Side-chain replacements in a minibinder against a CENP-V/GFA domain-containing protein

The starting design was a helical minibinder of 87 residues that laid its first and third helices against a CENP-V/GFA domain-containing protein from Alphaproteobacteria. Nothing was measured at the bench: all structures and effects on binding were computed.

Target sequence: MLHKTRPLTQHSTWWSAFMASRNGHCLCGKISFTFTGQPVRSTICHCSNCRNRTGSLFSAHIWFAADQLSTDWQDCAQYSFETPAGRMMTNYFCRDCGTNLFFRTPIADPLIAVCAGTLDDANDWLSPGKELFCRNRPDFLSIDGTDPFDTQPF

Starting binder: SKEEEELLEDIKLEIRDILIFVRTVKLRKMVDGDPSHSEQLERVEKSLERILKFAENTPAEKIDFEKVIAELASYLEQMRVIYEAVQ

Structure prediction before any mutation:
Amino acid sequence: MLHKTRPLTQHSTWWSAFMASRNGHCLCGKISFTFTGQPVRSTICHCSNCRNRTGSLFSAHIWFAADQLSTDWQDCAQYSFETPAGRMMTNYFCRDCGTNLFFRTPIADPLIAVCAGTLDDANDWLSPGKELFCRNRPDFLSIDGTDPFDTQPF
Amino acid sequence: SKEEEELLEDIKLEIRDILIFVRTVKLRKMVDGDPSHSEQLERVEKSLERILKFAENTPAEKIDFEKVIAELASYLEQMRVIYEAVQ
């Protein structure tokens, strides 16, 4: 606690709400993380890569700028691979418990995705945002409130 | 002084936090294909980077804190207006 004042923002209600910190952790707790400020975008994705990456029928992830995230990167294992579309991706996960935490891809730089289920208060991300690769969505599944795309918006 | 040095460190931390906000808004707009405020955001970002570099390279006793704080307050107000416009 070396700093004692914030002359510009100390009493700013809107700033405090915008720059609120959110925490998360892996299943075993070895890796914890914090991000500061608001996310860039929320995404639901049904593509085969997201299914394999998560072991779920879809990924729910939140994009933020990499400099919003604070974590001890030395504790994260990583796995890099090329998708069928020729895009490099890097997954970050706990080597002890296997929890997927983040992923990156150069096409989205400087963004990093956080697996939404690892956030301590995931309900604050109630808007699911864009829903990608809906052509792969199983017939029984419907997610309300999304902005759906057959593949992706670009 | 120690007080001036502590104030300078706090100001640098605030500038870095404001830069995170500016860059996050720029990225949201880029992802959404929204060109609004792009010139203003770029000017504010460049100005904040310039002030941060100045603060990092200038001894606290040589800094006009009243002037620096006033300039930063102007940029923060611009960002407040942009933030409220996207609500």
């Amino acid at each position: 606690m070396l700093h004692k004042t914030r002359p510009l923002t100390q009493h700013s209600t809107w700033w405090s709400a915008f720059m609120a910190s959110r925490n998360g952790h892996c299943l075993c707790g070895k890796i914890s993380f914090t991000f500061t400020g608001q996310p860039v975008r929320s995404t639901i994705c049904h593509c085969s890569n997201c299914r394999n990456r998560t072991g779920s029928l879809f990924s729910a992830h939140i994009w933020f700028a990499a400099d919003q995230l604070s974590t001890d990167w030395q504790d994260c294992a990583q796995y890099s691979f090329e998708t069928p579309a020729g895009r490099m991706m890097t997954n970050y996960f706990c080597r002890d418990c296997g929890t997927n935490l983040f992923f990156r891809t150069p096409i989205a730089d400087p963004l990093i995705a956080v697996c939404a289920g690892t956030l301590d208060d995931a309900n604050d991300w109630l808007s699911p945002g864009k829903e990608l690769f809906c052509r792969n969505r199983p017939d029984f599944l419907s997610i309300d409130g999304t902005d759906p795309f057959d593949t992706q918006p670009f | 002084s120690k007080e001036e040095e502590e104030l300078l460190e706090d100001i640098k931390l605030e500038i870095r936090d404001i830069l995170i906000f500016v860059r996050t808004v720029k990225l949201r707009k880029m992802v959404d294909g929204d060109p609004s405020h792009s010139e203003q955001l770029e000017r504010v970002e460049k100005s904040l980077e310039r002030i941060l570099k100045f603060a990092e390279n200038t001894p606290a006793e040589k800094i006009d804190f009243e002037k620096v704080i006033a300039e930063l307050a102007s940029y923060l107000e611009q960002m407040r207006v942009i933030y409220e416009a996207v609500q």

Helix 1 supplied most of the interface. Near one end, binder Glu14 hydrogen-bonded to the target's N-terminal loop at Leu8 and Thr9, and binder Asp17 paired with target Arg6. In the middle, binder Ile18, Ile20 and Phe21 met a hydrophobic target helix bearing Trp15, Phe18 and Met19. Farther along, binder Leu27, Arg28, Val31 and Asp32 reached the target's strands and adjoining loops. Helix 3 lay alongside, covering target Pro7, Leu8, Trp14, Trp15 and Phe18.

The first variant, p.Glu14Asp, scored about level with the start, which was retained. The shorter carboxylate still hydrogen-bonded to the target's Leu8 backbone and Thr9 side chain. It gave up the bond to the Thr9 backbone but formed a salt bridge with target Arg6, and these changes may have offset each other.

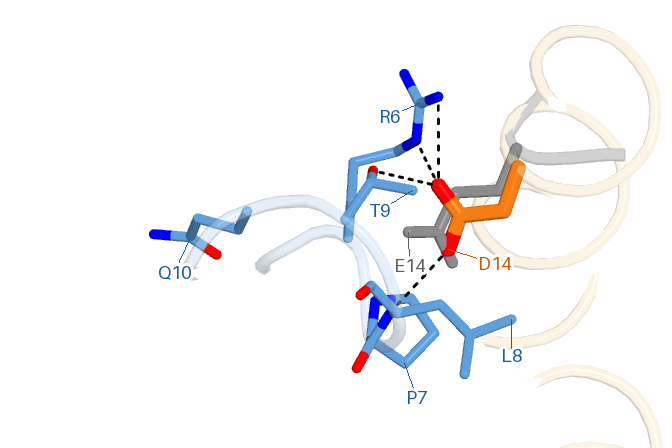
Binder p.Glu14Asp, with the old side chain in gray, the new one in orange, and target residues including Arg6, Leu8 and Thr9 in blue. The close-ups each come from a single predicted structure, whose polar contacts are dashed; a bond that most other predictions lack is treated as absent in the text.

With p.Ile20Gln in helix 1, predicted affinity was essentially unchanged, and Ile20 stayed. Isoleucine had rested against target Met19 and Gln68; glutamine kept the Gln68 contact and exchanged Met19 for a hydrogen bond to the backbone of target Asp67. That bond may have compensated for lost contacts, which included those of binder Thr24 with target Gln68.

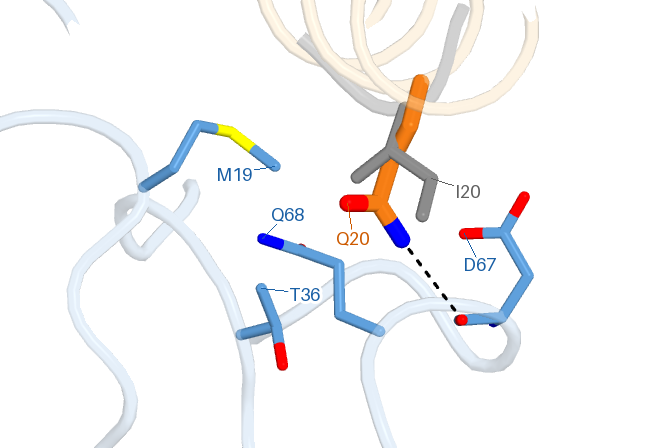
Binder p.Ile20Gln beside target Met19, Thr36, Asp67 and Gln68.

The replacement p.Thr24Val, a turn farther along, was predicted to boost binding greatly. Threonine had hydrogen-bonded to target Gln68. Valine, similar in shape but with a methyl in place of the hydroxyl, stayed against Gln68 and also met target Phe18, while binder Asp17 gained contact with target Trp15. The site apparently valued a nonpolar surface beside the aromatic ring more than the hydrogen bond. This became the best design so far.

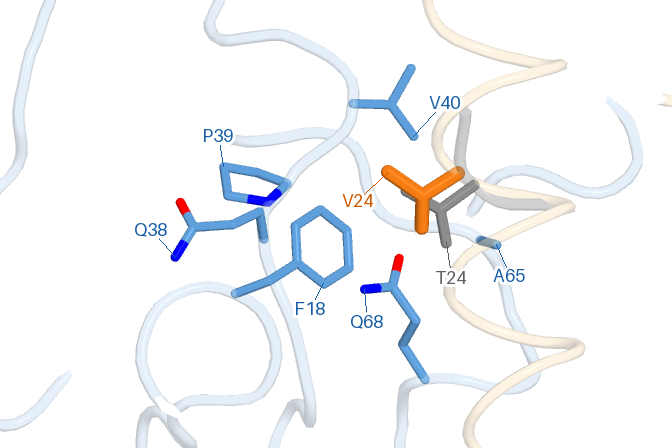
Binder p.Thr24Val among target residues including Phe18, Val40 and Gln68.

Built on that design, p.Asp10Met/p.Leu13Asp/p.Arg28Phe scored far below it and was dropped. In helix 1, Asp10 had touched target Thr5, Leu13 had grazed target Arg6, and Arg28 had hydrogen-bonded to the backbone of target Pro39. The variant could not be placed reliably on the target, so there were no new contacts from which to assign blame.

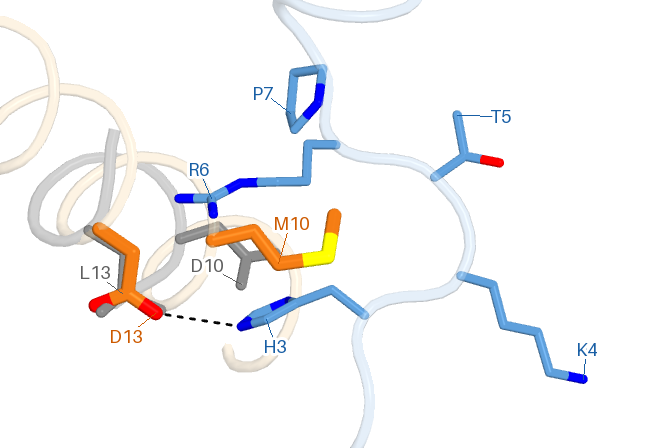
Binder p.Asp10Met/p.Leu13Asp with the target stretch from His3 to Pro7.

The combination p.Glu6His/p.Leu13Glu/p.Asp17Leu, also in helix 1, came out about even in the prediction and was not kept. Neither His6 nor Glu13 of the binder made a lasting target contact. Leu17 lost the aspartate's salt bridge to target Arg6 but remained against target Trp15 and Met19, where a hydrophobic side chain may have made up the difference.

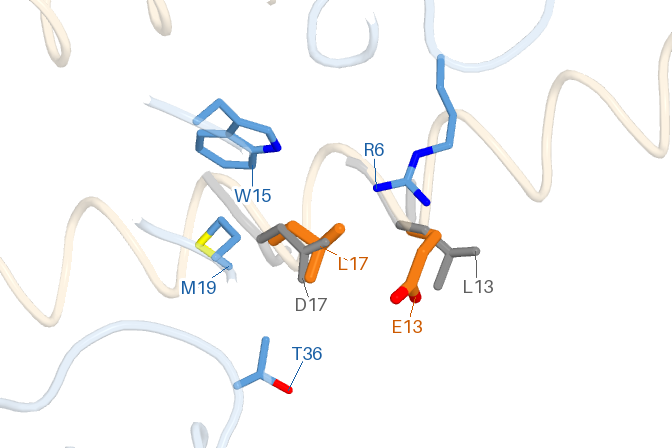
Binder p.Leu13Glu/p.Asp17Leu near target Arg6, Trp15 and Met19.

For p.Asp17Leu/p.Arg28Thr/p.Val31Glu, predicted binding was much weaker, and the variant was set aside. Binder Leu17 held only target Met19, and binder Thr28 lost the bond to the target's Pro39 backbone. Binder Val31 had lain against target Val40 and Arg41, with a backbone hydrogen bond to the latter; glutamate lost that bond and Val40 while forming salt bridges to target Arg41 and Lys130. Since Leu17 had been tolerated in other company, suspicion fell on the other replacements.

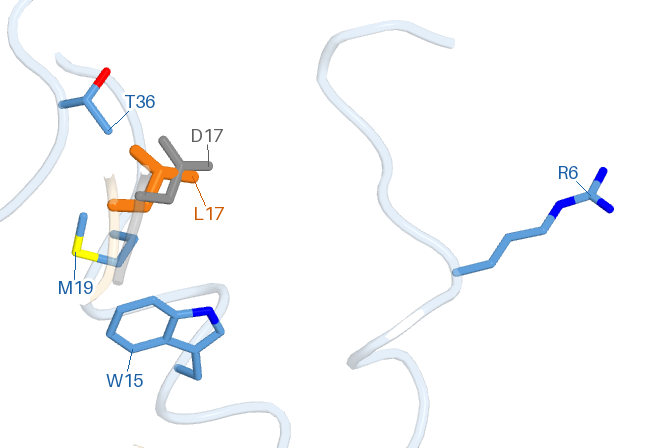
Binder p.Asp17Leu with target Arg6, Trp15, Met19 and Thr36.

Predicted affinity decreased with p.Asp10Gln/p.Leu76Gln/p.Tyr83Leu, and none was carried forward. In helix 3, Leu76 had nestled among target Leu8, Trp14 and Trp15; glutamine kept only Trp14 of these and hydrogen-bonded to target Thr9. Binder residue 10 shifted from target Thr5 to Leu8, and binder Leu83 still touched target Phe18. A polar amide in the hydrophobic cluster was a plausible cost, though it was not tested alone.

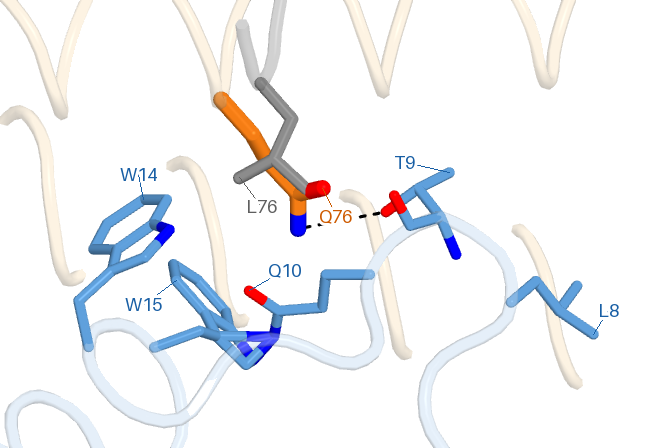
Binder p.Leu76Gln beside target Leu8, Thr9, Trp14 and Trp15.

The single replacement p.Ile18Phe scored below the best design so far, so isoleucine remained. Both side chains reached from helix 1 to target Trp15, but with phenylalanine, binder Glu14 lost its bond to the target's Thr9 side chain, and binder Asp10 and Asp17 lost target Thr5 and Trp15, respectively. The bulkier ring may have nudged its neighbours out of position.

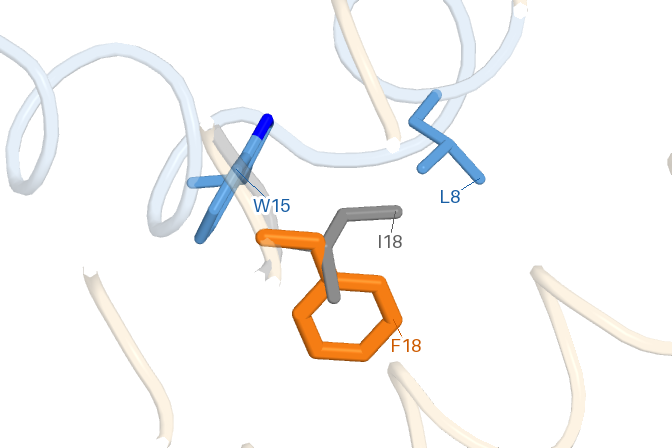
Binder p.Ile18Phe next to target Leu8 and Trp15.

Next, p.Asp10Asn/p.Arg23His/p.Val24Phe came out behind in the prediction and was discarded. Binder Asn10 still touched target Thr5, while binder His23 replaced a salt bridge to target Asp67 with a hydrogen bond. Binder Phe24 kept target Phe18 but left Gln68 for Gln38, Pro39 and Val40, and binder Arg28 lost its bond to Pro39. The ring may have crowded a site suited to valine, although the lost charge pair could also have mattered.

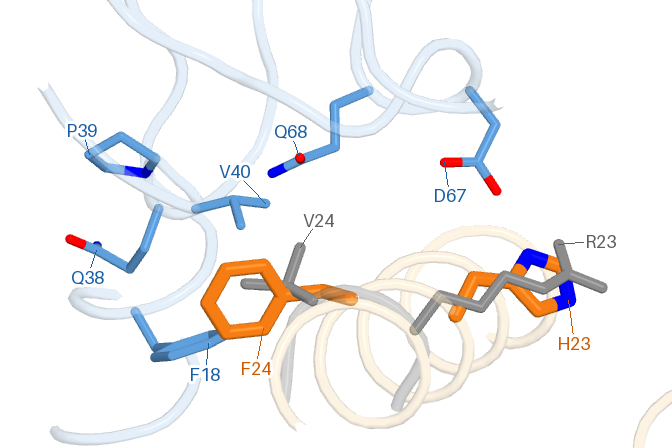
Binder p.Arg23His/p.Val24Phe with target residues including Phe18, Pro39, Asp67 and Gln68.

On its own, p.Glu14Tyr was predicted to diminish binding, and glutamate was retained. Tyrosine lay against target Leu8 and Trp15 but made none of the glutamate's hydrogen bonds to the target loop, and binder Asp17 lost its salt bridge with target Arg6. Taken with the tolerated aspartate, this suggested that the loop favored a carboxylate able to accept bonds from its backbone and threonine hydroxyl.

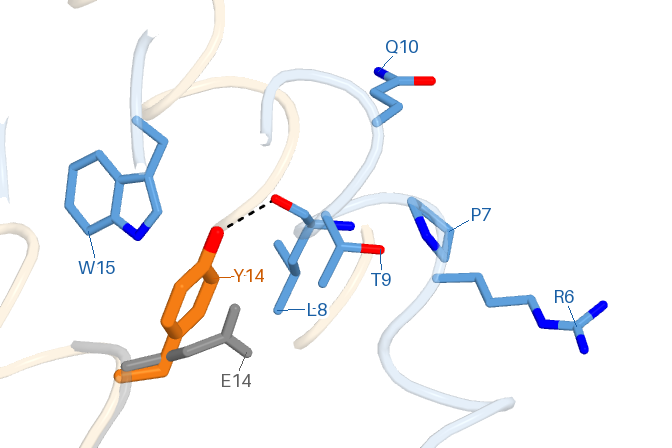
Binder p.Glu14Tyr alongside target Arg6 to Gln10 and Trp15.

In helix 2, p.Ser38Leu increased predicted affinity and joined Val24 in the best design so far. Neither serine nor leucine had a stable contact with the target, although binder Ile20 now reached target Thr36 and binder Leu76 reached target Thr9. Leucine favors helices more than serine does, so an effect through the binder's own fold was possible, but direct contacts offered no explanation.

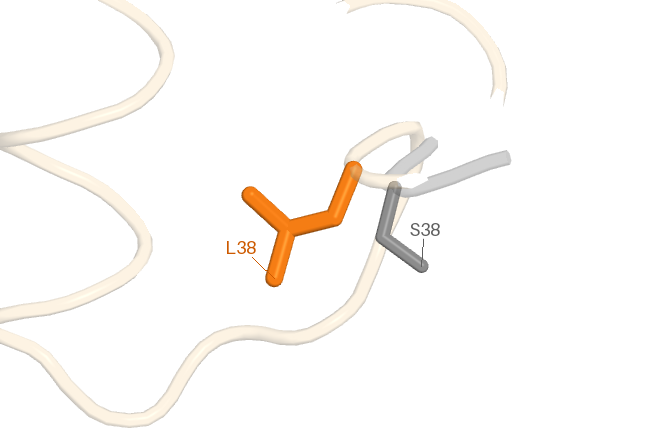
Binder p.Ser38Leu, with no target residue near enough to be drawn.

The helix 3 variant p.Glu84Phe scored far below that design and was not adopted. Glutamate had made no persistent target contact, whereas phenylalanine reached target Trp14. Elsewhere, binder Glu14 exchanged its bond to the target's Thr9 side chain for one to Trp15, and binder Ile20 moved from target Met19 to Asp67. These shifts hinted at altered seating but did not clearly account for so large a drop.

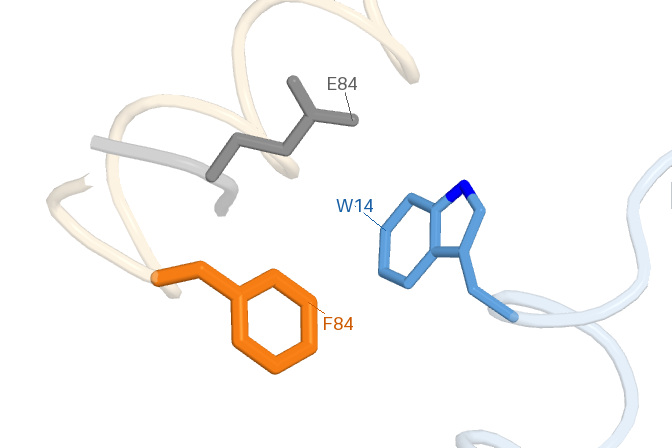
Binder p.Glu84Phe beside target Trp14.

With p.Leu41Ile/p.Glu84Phe/p.Val86Met, predicted binding was stronger, and all three entered the best design so far. Binder Phe84 again met target Trp14, while binder positions 41, in helix 2, and 86, in helix 3, had no lasting target contact before or after. Given how Phe84 had fared alone, its companions may have adjusted the helical bundle to accommodate it, or helped independently. The contacts did not settle this, and the gain belonged to the set.

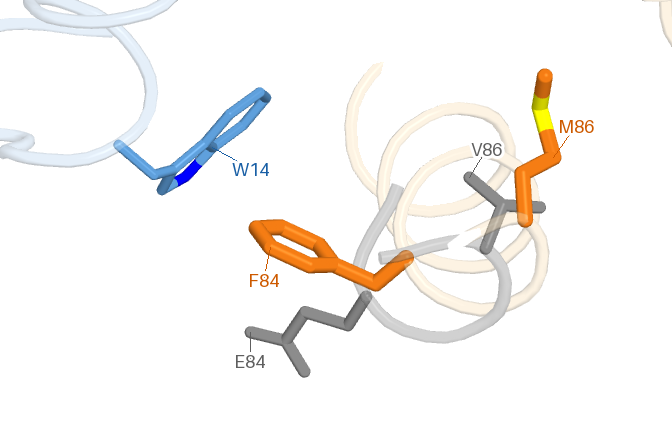
Binder p.Glu84Phe/p.Val86Met with target Trp14.

The replacement p.Ile20Asp sharply decreased predicted affinity and was rejected. Isoleucine had by now spanned target Met19, Thr36 and Gln68, and aspartate held none of them. Glutamine had been tolerated here in the starting design, so polarity alone was an unlikely cause. More probably, aspartate was too short to pack and brought an unwelcome negative charge near target Asp67.

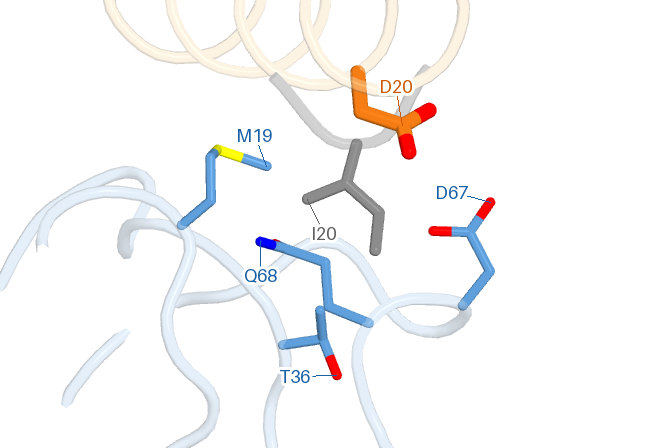
Binder p.Ile20Asp near target Met19, Thr36, Asp67 and Gln68.

The helix 1 variant p.Asp17Gln/p.Phe21Val/p.Arg28Ile fell far behind in the prediction and went no further. Binder Gln17 lost the salt bridge to target Arg6, and binder Ile28 kept target Val40 but lost the bond to Pro39. Binder Val21 still touched target Trp14, Trp15 and Phe18, and added Met19, yet so small a side chain probably filled this aromatic patch less well than phenylalanine. Its share of the loss could not be separated out.

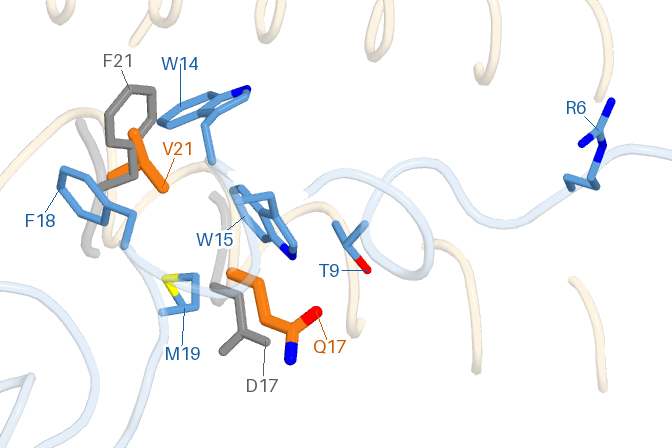
Binder p.Asp17Gln/p.Phe21Val with target residues including Arg6, Trp14, Trp15, Phe18 and Met19.

Near the end of helix 3, p.Tyr83Arg was predicted to diminish binding severely, and tyrosine stayed. Its ring had rested against target Trp14 and Phe18; arginine left both and hydrogen-bonded to target Gln38. That polar contact was apparently a poor substitute for covering the aromatic surface. Leucine had preserved the Phe18 contact in an earlier combination with a milder loss, consistent with this reading.

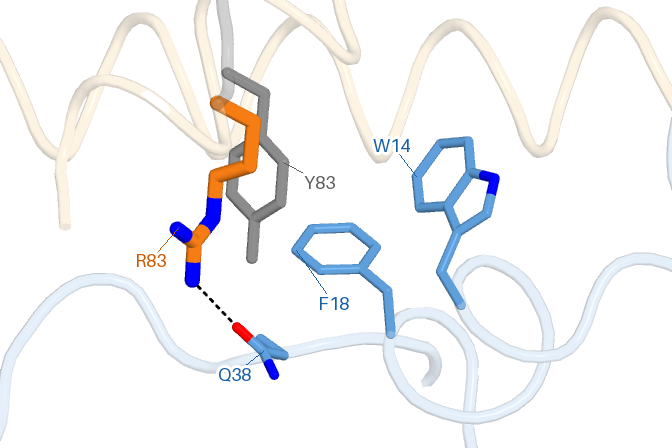
Binder p.Tyr83Arg among target Trp14, Phe18 and Gln38.

Predicted binding hardly moved with p.Glu4Asp, which was not taken up. Neither acid, near the beginning of helix 1, engaged the target consistently, and the other contacts were unchanged, as one might expect from a conservative replacement outside the interface.

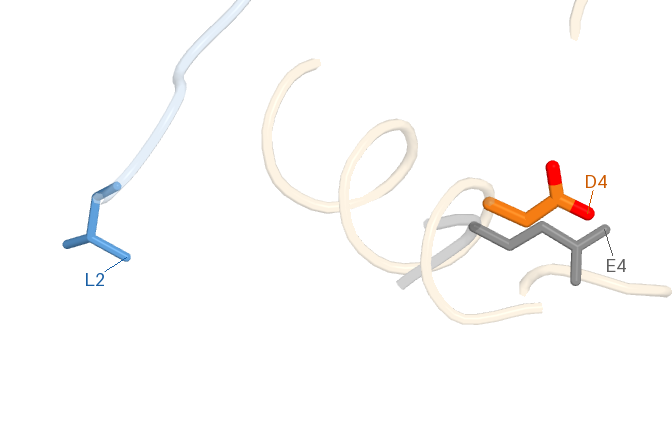
Binder p.Glu4Asp with target Leu2.

The variant p.Arg28Thr scored about the same as the best design so far, which kept its arginine. Threonine lost the hydrogen bond to the target's Pro39 backbone and only brushed Val40, so those contacts seemed dispensable. By inference, Glu31 became the likeliest source of the large loss with p.Asp17Leu/p.Arg28Thr/p.Val31Glu, although the backgrounds differed and it was never tried alone.

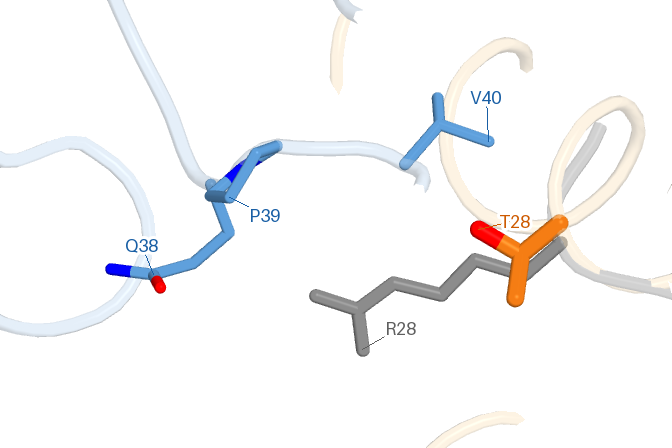
Binder p.Arg28Thr beside target Gln38, Pro39 and Val40.

The best design overall carried p.Thr24Val/p.Ser38Leu/p.Leu41Ile/p.Glu84Phe/p.Val86Met. It scored far above the start, and its interface was predicted with confidence.

Final binder: SKEEEELLEDIKLEIRDILIFVRVVKLRKMVDGDPSHLEQIERVEKSLERILKFAENTPAEKIDFEKVIAELASYLEQMRVIYFAMQ

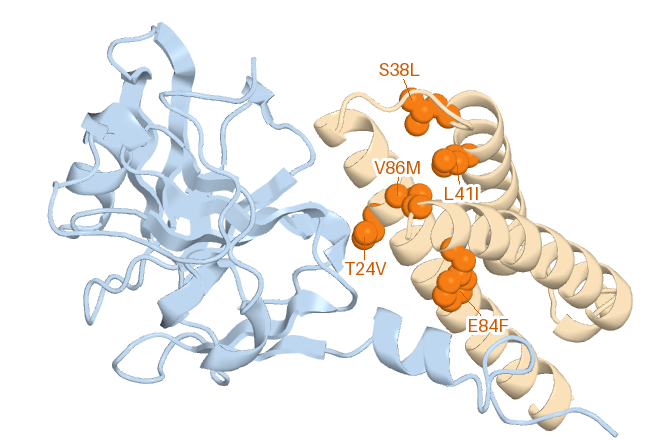
The whole final complex, with the target in pale blue, the binder in pale orange, and side chains that differ from the start as orange spheres.

The predictions favored a binder that covered the target's Trp14, Trp15, Phe18 and Met19 with well-fitted nonpolar side chains. The clearest evidence was for compact valine at binder position 24, isoleucine over phenylalanine at 18, tyrosine over arginine at 83, and an uncharged residue able to pack at 20. Binder Phe21, Val31 and Leu76 also seemed worth preserving, though they were changed only in combinations. Along the target's N-terminal loop, the preference was for a hydrogen-bonding carboxylate at binder position 14, either glutamate or aspartate. Away from the interface, binder Leu38 helped, while Phe84, which touched target Trp14, was favored only together with binder Ile41 and Met86.

The contacts of binder Arg28 and the salt bridge of binder Asp17 appeared more negotiable, though both variants that replaced the two together scored far lower. The predictions argued against aspartate at binder position 20, aromatic bulk at 14, 18 and perhaps 24, and giving up hydrophobic contact for a new hydrogen bond or salt bridge, a trade that at best broke even.